Shaping a nanobody against a fungal RmlC-like cupin

The target is an RmlC-like cupin from the fungal order Pleosporales, possibly one domain of a larger protein. Its binding site combines helix, strand and loop residues, mostly from the N-terminal part of the chain. All structures and binding outcomes described here are computed, not measured.

Target sequence: MARPIVLSARAIQNMPEESFPSTTPGGNVTWRTLLSSPSTPSTALTTGLARCAAQGGQLKCHRHSHPEIYYIVSGQGVVSIKGVERAVGKGDVVFIPGDAVHGVRNDDEGEELVWLYVFAADGFGEVVYQFCGEGAGKARL

Starting nanobody: QVQLQESGGGLVQPGGSLRLSCAASGTSVLSPYLGWYRQAPGKERELVASISYGGSTKYAESVEGRFTISRDNVKNTLYLQMNSLKPEDTAMYYCRDFIFDSWGQGTQVTVSS

A model of the two together, with the target as the first chain:
């Protein structure tokens, strides 16, 4: 039986950030995994907060089988989905179909781009990232 | 439910060292995010350090370079190595599981000559 969880913004701010290993061509995006099996009871949903720093912060081109939703918490930037770029900003919702190639970048000079991501998966470990290009690796987060 | 129990506090002279431990029970899986907080008399509880499952860390500015947080995911144990202790480090120290918002009962650290 899954337990109810409320995470305060102050608690989230006090969590360290995660990043891709240097051998992974995922870019310099960072994130915090908030709800994910096995750490939280199985929920059929996995969510976290991702951040791209100003001046070129990036989640590089990739795909995964699970569909995904972003909610833009703060800042502004660009989301690419299936080769189409769209500007995004605070309050925007993005839907990424399963296997759609996508990426995020923040070209703003001073503000970071922050978004909540949600996968329709029990845990982040079930989501296999396939990065674009020859020699690209796979990652589980 | 998850229960957290701190140990390793005590009285130590300025410049000394202590190692705090926090053992988790009631679960086979530790939270991806754990941390140490402290509360001095008359002050609010403040973050000292936090650590992710993968080993990424965050430190309060006042302790960076002197304290080291670590975790042993096999033993379900969180540690805080405290070196170069100062009187202002005197506080009750608590460990926290960020996901389930669970806290230990605390262990007292007193730095005094």
């Amino acid at each position: 039986m899954a337990r109810p969880i409320v995470l305060s913004a102050r608690a989230i701010q006090n969590m360290p950030e995660e990043s891709f290993p240097s051998t992974t061509p995922g870019g310099n995006v960072t994130w915090r995994t908030l709800l994910s099996s096995p750490s939280t009871p199985s929920t059929a949903l996995t969510t976290g907060l991702a951040r791209c720093a100003a001046q070129g912060g990036q989640l590089k081109c990739h795909r995964h089988s699970h569909p995904e939703i972003y909610y833009i918490v703060s800042g502004q930037g660009v989301v690419s989905i299936k080769g189409v770029e769209r500007a995004v900003g605070k309050g925007d919702v993005v839907f990424i179909p399963g296997d759609a190639v996508h990426g995020v970048r923040n070209d703003d000079e001073g503000e970071e781009l922050v978004w909540l991501y949600v996968f329709a998966a029990d845990g982040f470990g079930e989501v296999v990232y396939q990065f674009c290009g020859e020699g690209a690796g796979k990652a589980r987060l | 439910q998850v229960q957290l129990q701190e140990s390793g506090g005590g009285l130590v002279q300025p410049g000394g060292s202590l190692r705090l431990s926090c053992a988790a029970s009631g679960t086979s899986v530790l939270s991806p995010y754990l941390g140490w907080y402290r509360q001095a008399p008359g002050k609010e509880r403040e973050l000292v350090a936090s650590i992710s499952y993968g080993g990424s860390t965050k430190y309060a500015e006042s302790v960076e370079g002197r304290f080291t947080i670590s975790r042993d995911n096999v033993k379900n144990t969180l540690y805080l190595q405290m070196n170069s202790l100062k009187p202002e480090d005197t506080a009750m120290y608590y460990c926290r599981d960020f996901i389930f918002d669970s806290w230990g009962q605390g262990t007292q650290v007193t730095v005094s000559s």

Numbering runs sequentially along each chain, without an antibody scheme. In the starting model, the binder's CDR1 loop meets target M15, P16, R32, T33 and S39, CDR2 follows target N14 to E18, and CDR3 covers target R3, I5, L7, N14, M15 and T40. Binder framework residues Y37 and L47 also contact target N14. Each variant is made from and compared with the current lead, initially this design.

The first variant combines S52A and F98Y. In CDR2, S52 hydrogen-bonds to target E18, while F98 in CDR3 rests against target N14 and M15. Predicted affinity falls sharply, and no reliable binding pose emerges. Losing the serine hydroxyl or crowding the site with a tyrosine hydroxyl could each be responsible.

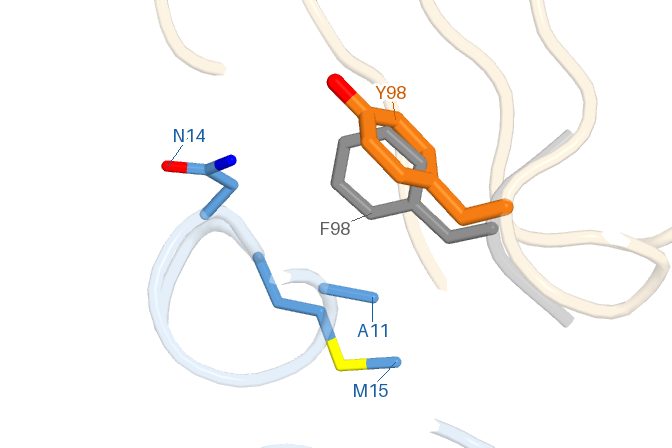
Binder mutation F98Y, with the old side chain in gray, the new one in orange, and target A11, N14 and M15 in blue. In every panel, a dashed line is a polar contact in that particular model; a bond that most other predictions lack is treated as absent in the text.

Next come S56N in CDR2 and I99Y in CDR3. The serine touches target P16 and hydrogen-bonds to E18 and the E17 backbone, and the isoleucine lies against target L7 and T40. This pair lowers predicted affinity. The pose is uncertain, so a poor fit of the bulkier tyrosine is only one possible cause.

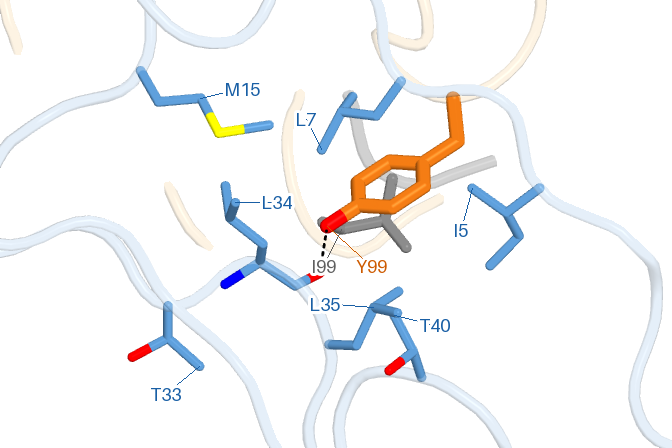
I99Y among target I5, L7, M15, L35 and T40.

V29T alters a CDR1 valine that grazes target P38 and S39, and F100Y alters a CDR3 ring lying on target R3 and I5. Predicted affinity rises, and the variant becomes the current lead. Y100 keeps both contacts and adds a hydrogen bond to the target S39 backbone, a plausible source of the gain, since T29 makes no stable contact. Target E18 also exchanges its bonds with binder S52 and S56 for one with Y33.

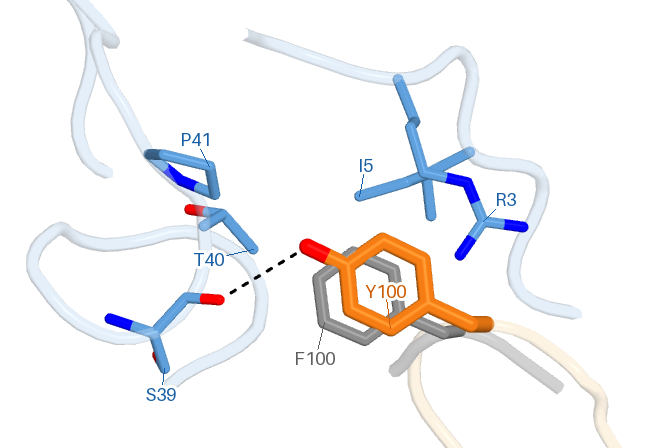
F100Y beside target R3, I5 and S39.

The following variant carries Y33E and S52R. Binder Y33, in CDR1, contacts target M15, P16 and T33 and hydrogen-bonds to E18 and the T33 backbone, whereas S52 now only brushes target P16. There is a large fall in predicted affinity, with no dependable pose. Glutamate probably sacrifices the ring's packing and brings negative charge near target E18, though the arginine may also contribute.

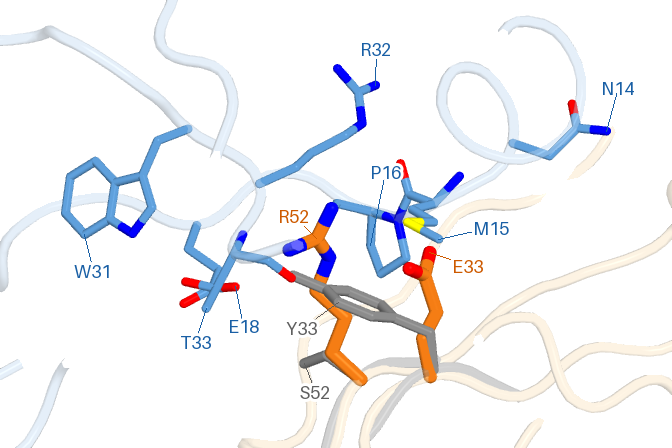
Y33E and S52R, laid onto the earlier design's pose, near target M15, P16, E18 and T33.

P32G and S56G remove the side chains of a CDR1 proline touching target S39 and a CDR2 serine touching target P16. Predicted affinity is essentially unchanged, and the current lead stays. G32 forms a backbone-to-backbone hydrogen bond with target S39 and binder Y53 reaches target P38, but G56 nearly loses P16 and binder K58 approaches the likewise positive target R32. Gains and losses may cancel.

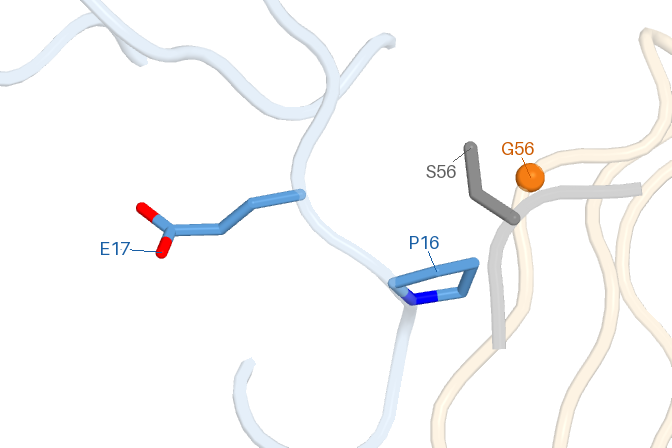
S56G next to target P16 and E17.

Within CDR2, G54R replaces a glycine with no lasting target contact, and S56A replaces the serine on target P16. The result is a rise in predicted affinity, and both mutations are carried forward. A56 preserves the P16 contact, while R54 forms a salt bridge with target E18, leans on target L141 and hydrogen-bonds to its backbone. The long, positive side chain probably helps by extending the interface, although its effect is not isolated.

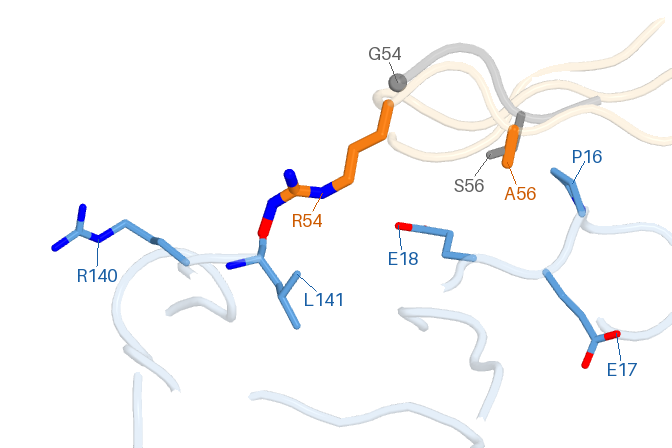
S56A and G54R with target P16, E18 and L141.

In CDR1, T27H changes a residue without a steady partner, and Y33I changes the tyrosine that engages target M15, P16, E18, R32 and T33. Predicted affinity falls. H27 finds no partner either, I33 retains only M15, and binder K58 nears target R32. A hydrophobic side chain alone seems unable to replace tyrosine's broad ring and hydrogen bonds.

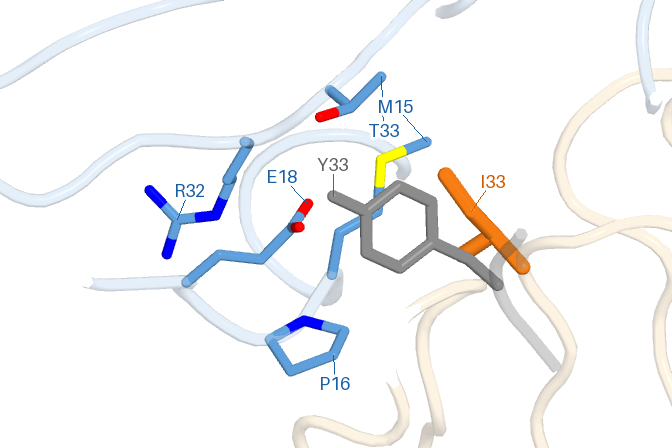
Y33I facing target M15, P16, E18, R32 and T33.

T29L is then paired with S50N. In the current lead, T29 rests on target P38, and S50 in CDR2 hydrogen-bonds to the target N14 backbone. Predicted affinity drops steeply, and the binder cannot be placed with confidence. Asparagine can form hydrogen bonds too, but may be too large for the space that serine occupies.

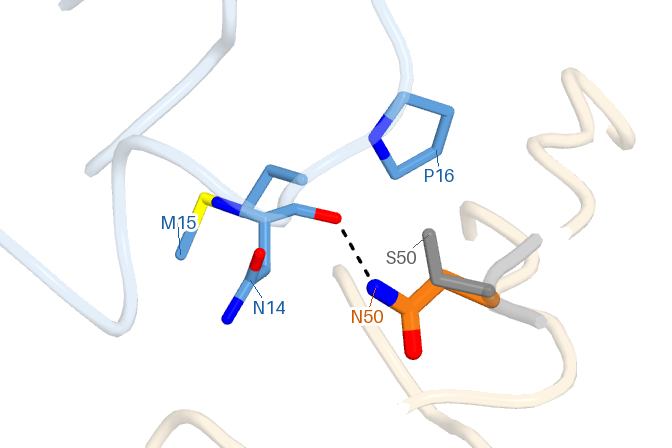
S50N alongside target N14, M15 and P16.

T29D and S50D put aspartate at the same two positions, which contact target P38 and the N14 backbone. Here predicted affinity falls far below that of the current lead, without a trustworthy pose. Aspartate cannot ordinarily donate a hydrogen bond as serine does, and burying its charge may be costly, but position 29 could share the blame.

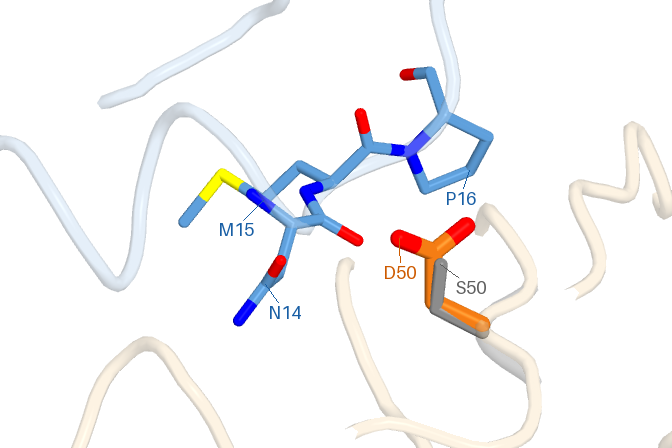
S50D, laid onto the earlier design's pose, with target N14, M15 and P16.

Another variant joins S31D, at a CDR1 serine that skims target S39, with S52K, at the serine now lying against target E18. The loss of predicted affinity is large, and the pose is unresolved. Lysine might seem a natural partner for E18, but its length may not fit this position. The aspartate's role is unknown.

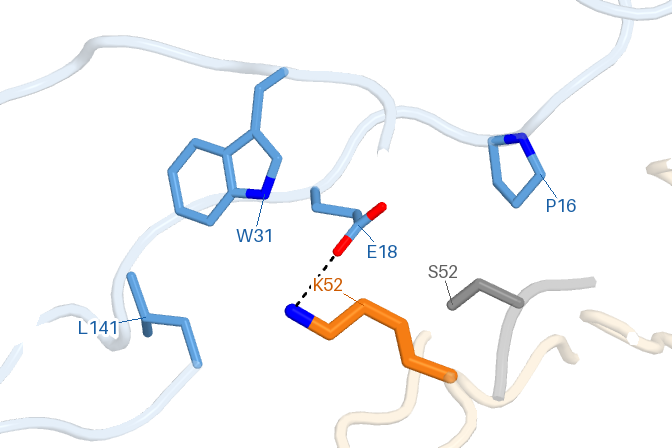
S52K near target P16, E18, W31 and L141.

L30W in CDR1 and R96I in CDR3 replace residues in only marginal contact with target S39 and A11, respectively. Predicted affinity falls substantially. W30 remains marginal and I96 has no stable contact, while binder F98 loses target M15 and binder K58 bonds to the target Q13 backbone and sits near R32. The mutated residues' own contacts do not explain so large a loss, which may reflect altered loop shape.

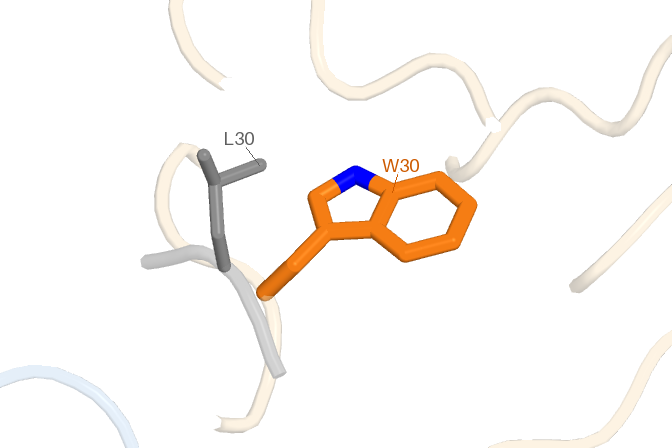
L30W, with no target residue close enough to be drawn.

S50F and Y100Q change the serine bonded to the target N14 backbone and the tyrosine that contacts target R3, I5 and the S39 backbone. Together they send predicted affinity sharply down and leave no credible pose. Phenylalanine lacks serine's hydroxyl and may crowd the site, while glutamine probably gives up the aromatic packing.

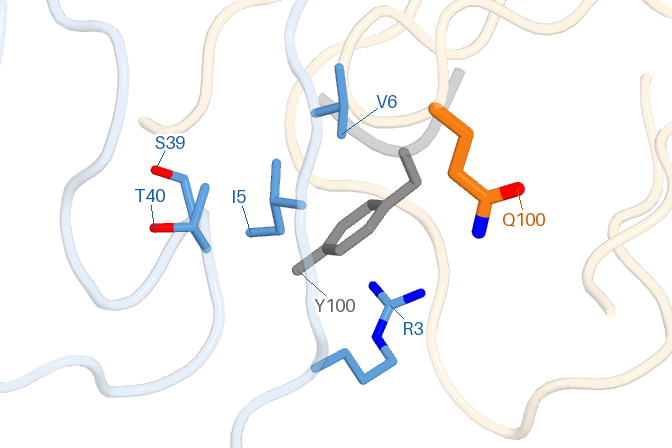
Y100Q beside target R3, I5 and S39.

Two CDR1 mutations follow, L30M and P32L, where the leucine grazes target S39 and the proline sits against it. Predicted affinity rises, making this variant the current lead. M30 hydrogen-bonds through its backbone to target S39, and L32 contacts target T33 as well as S39. Replacing the rigid proline may let the loop settle closer, though neither mutation is tested alone.

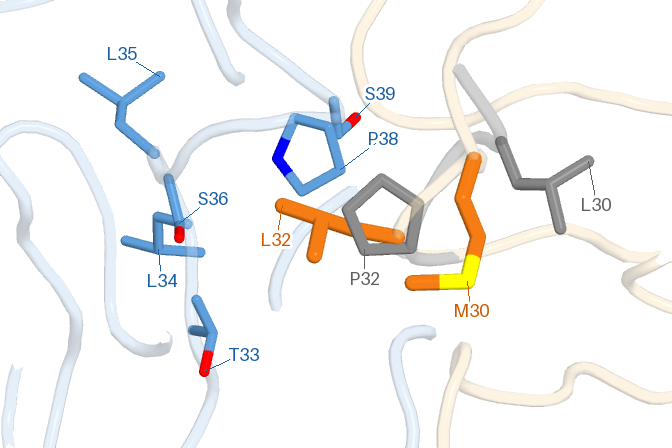
P32L and L30M along target T33, P38 and S39.

S52R is next combined with R96H. At this stage S52 hydrogen-bonds to target E18, and R96 lightly touches target A11. A steep fall in predicted affinity results. R52 does form a salt bridge with E18, but H96 has no steady contact, binder Q1 and I99 lose target R3 and L7, respectively, and binder K58 nears target R32. The new charge pair may come at the expense of fit elsewhere.

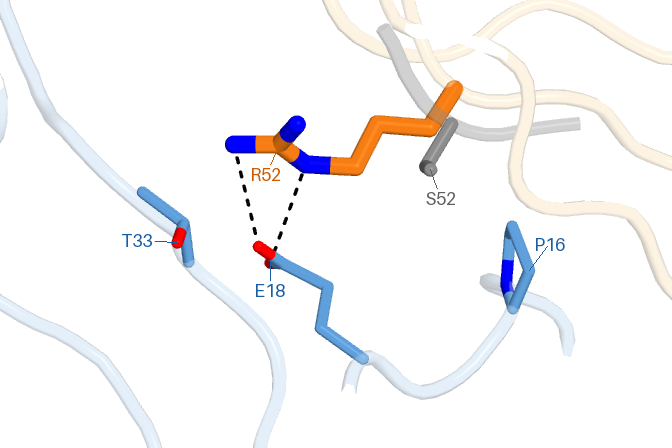
S52R with target P16, E18 and T33.

T57V alters a CDR2 residue at the fringe of target P16, and F98T alters the ring contacting target A11, N14 and M15. Predicted affinity holds about level, and the variant is not adopted. V57 stays peripheral, T98 keeps only A11, and binder Q1 loses target R3. The ring at position 98 appears less important than its contacts suggest, unless the valine compensates.

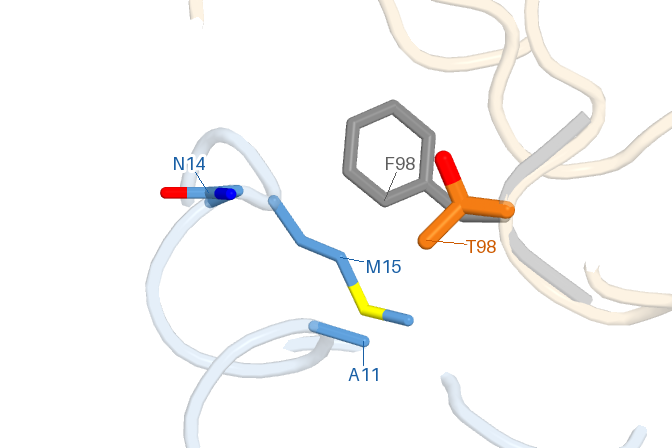
F98T against target A11, N14 and M15.

The best design overall carries V29T, L30M, P32L, G54R, S56A and F100Y. Its predicted affinity is far above that of the starting nanobody, and its interface is modelled with confidence.

Final nanobody: QVQLQESGGGLVQPGGSLRLSCAASGTSTMSLYLGWYRQAPGKERELVASISYRGATKYAESVEGRFTISRDNVKNTLYLQMNSLKPEDTAMYYCRDFIYDSWGQGTQVTVSS

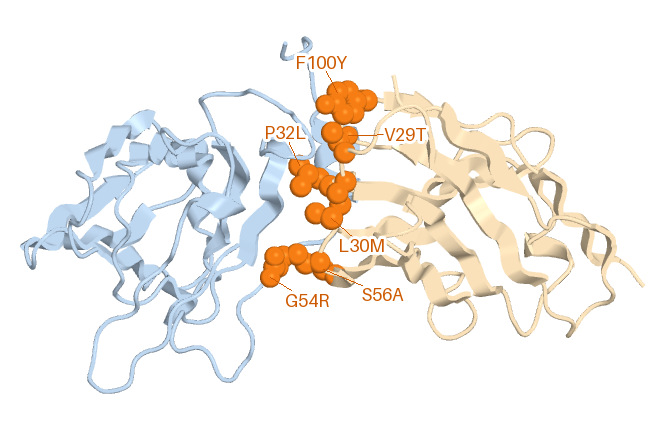
The final complex, with the target in pale blue, the binder in pale orange, and side chains that differ from the start as orange spheres.

The predictions favor a binder that combines nonpolar packing with hydrogen bonds to this target's backbone. Tyrosine suits binder position 33, covering target M15 and P16 and bonding to T33, and position 100, covering target I5 and bonding to S39. Small serines are favored at 50 and 52, facing target N14 and E18. Binder M30 and L32 fit along target S39, a compact A56 suffices on target P16, and hydrophobic I99 meets target I5 and L7. The long R54 reaches target L141, although its salt bridge is absent from the final model. Binder Y37, L47 and K58 surround target N14 but are never varied, and position 98 appears to tolerate a smaller residue.

Because every variant changes two residues, these preferences remain inferences. Within that limit, the predictions argue against removing either tyrosine, placing larger or charged side chains at 50 or 52, even opposite acidic target E18, and replacing binder R96, however slight its direct contact.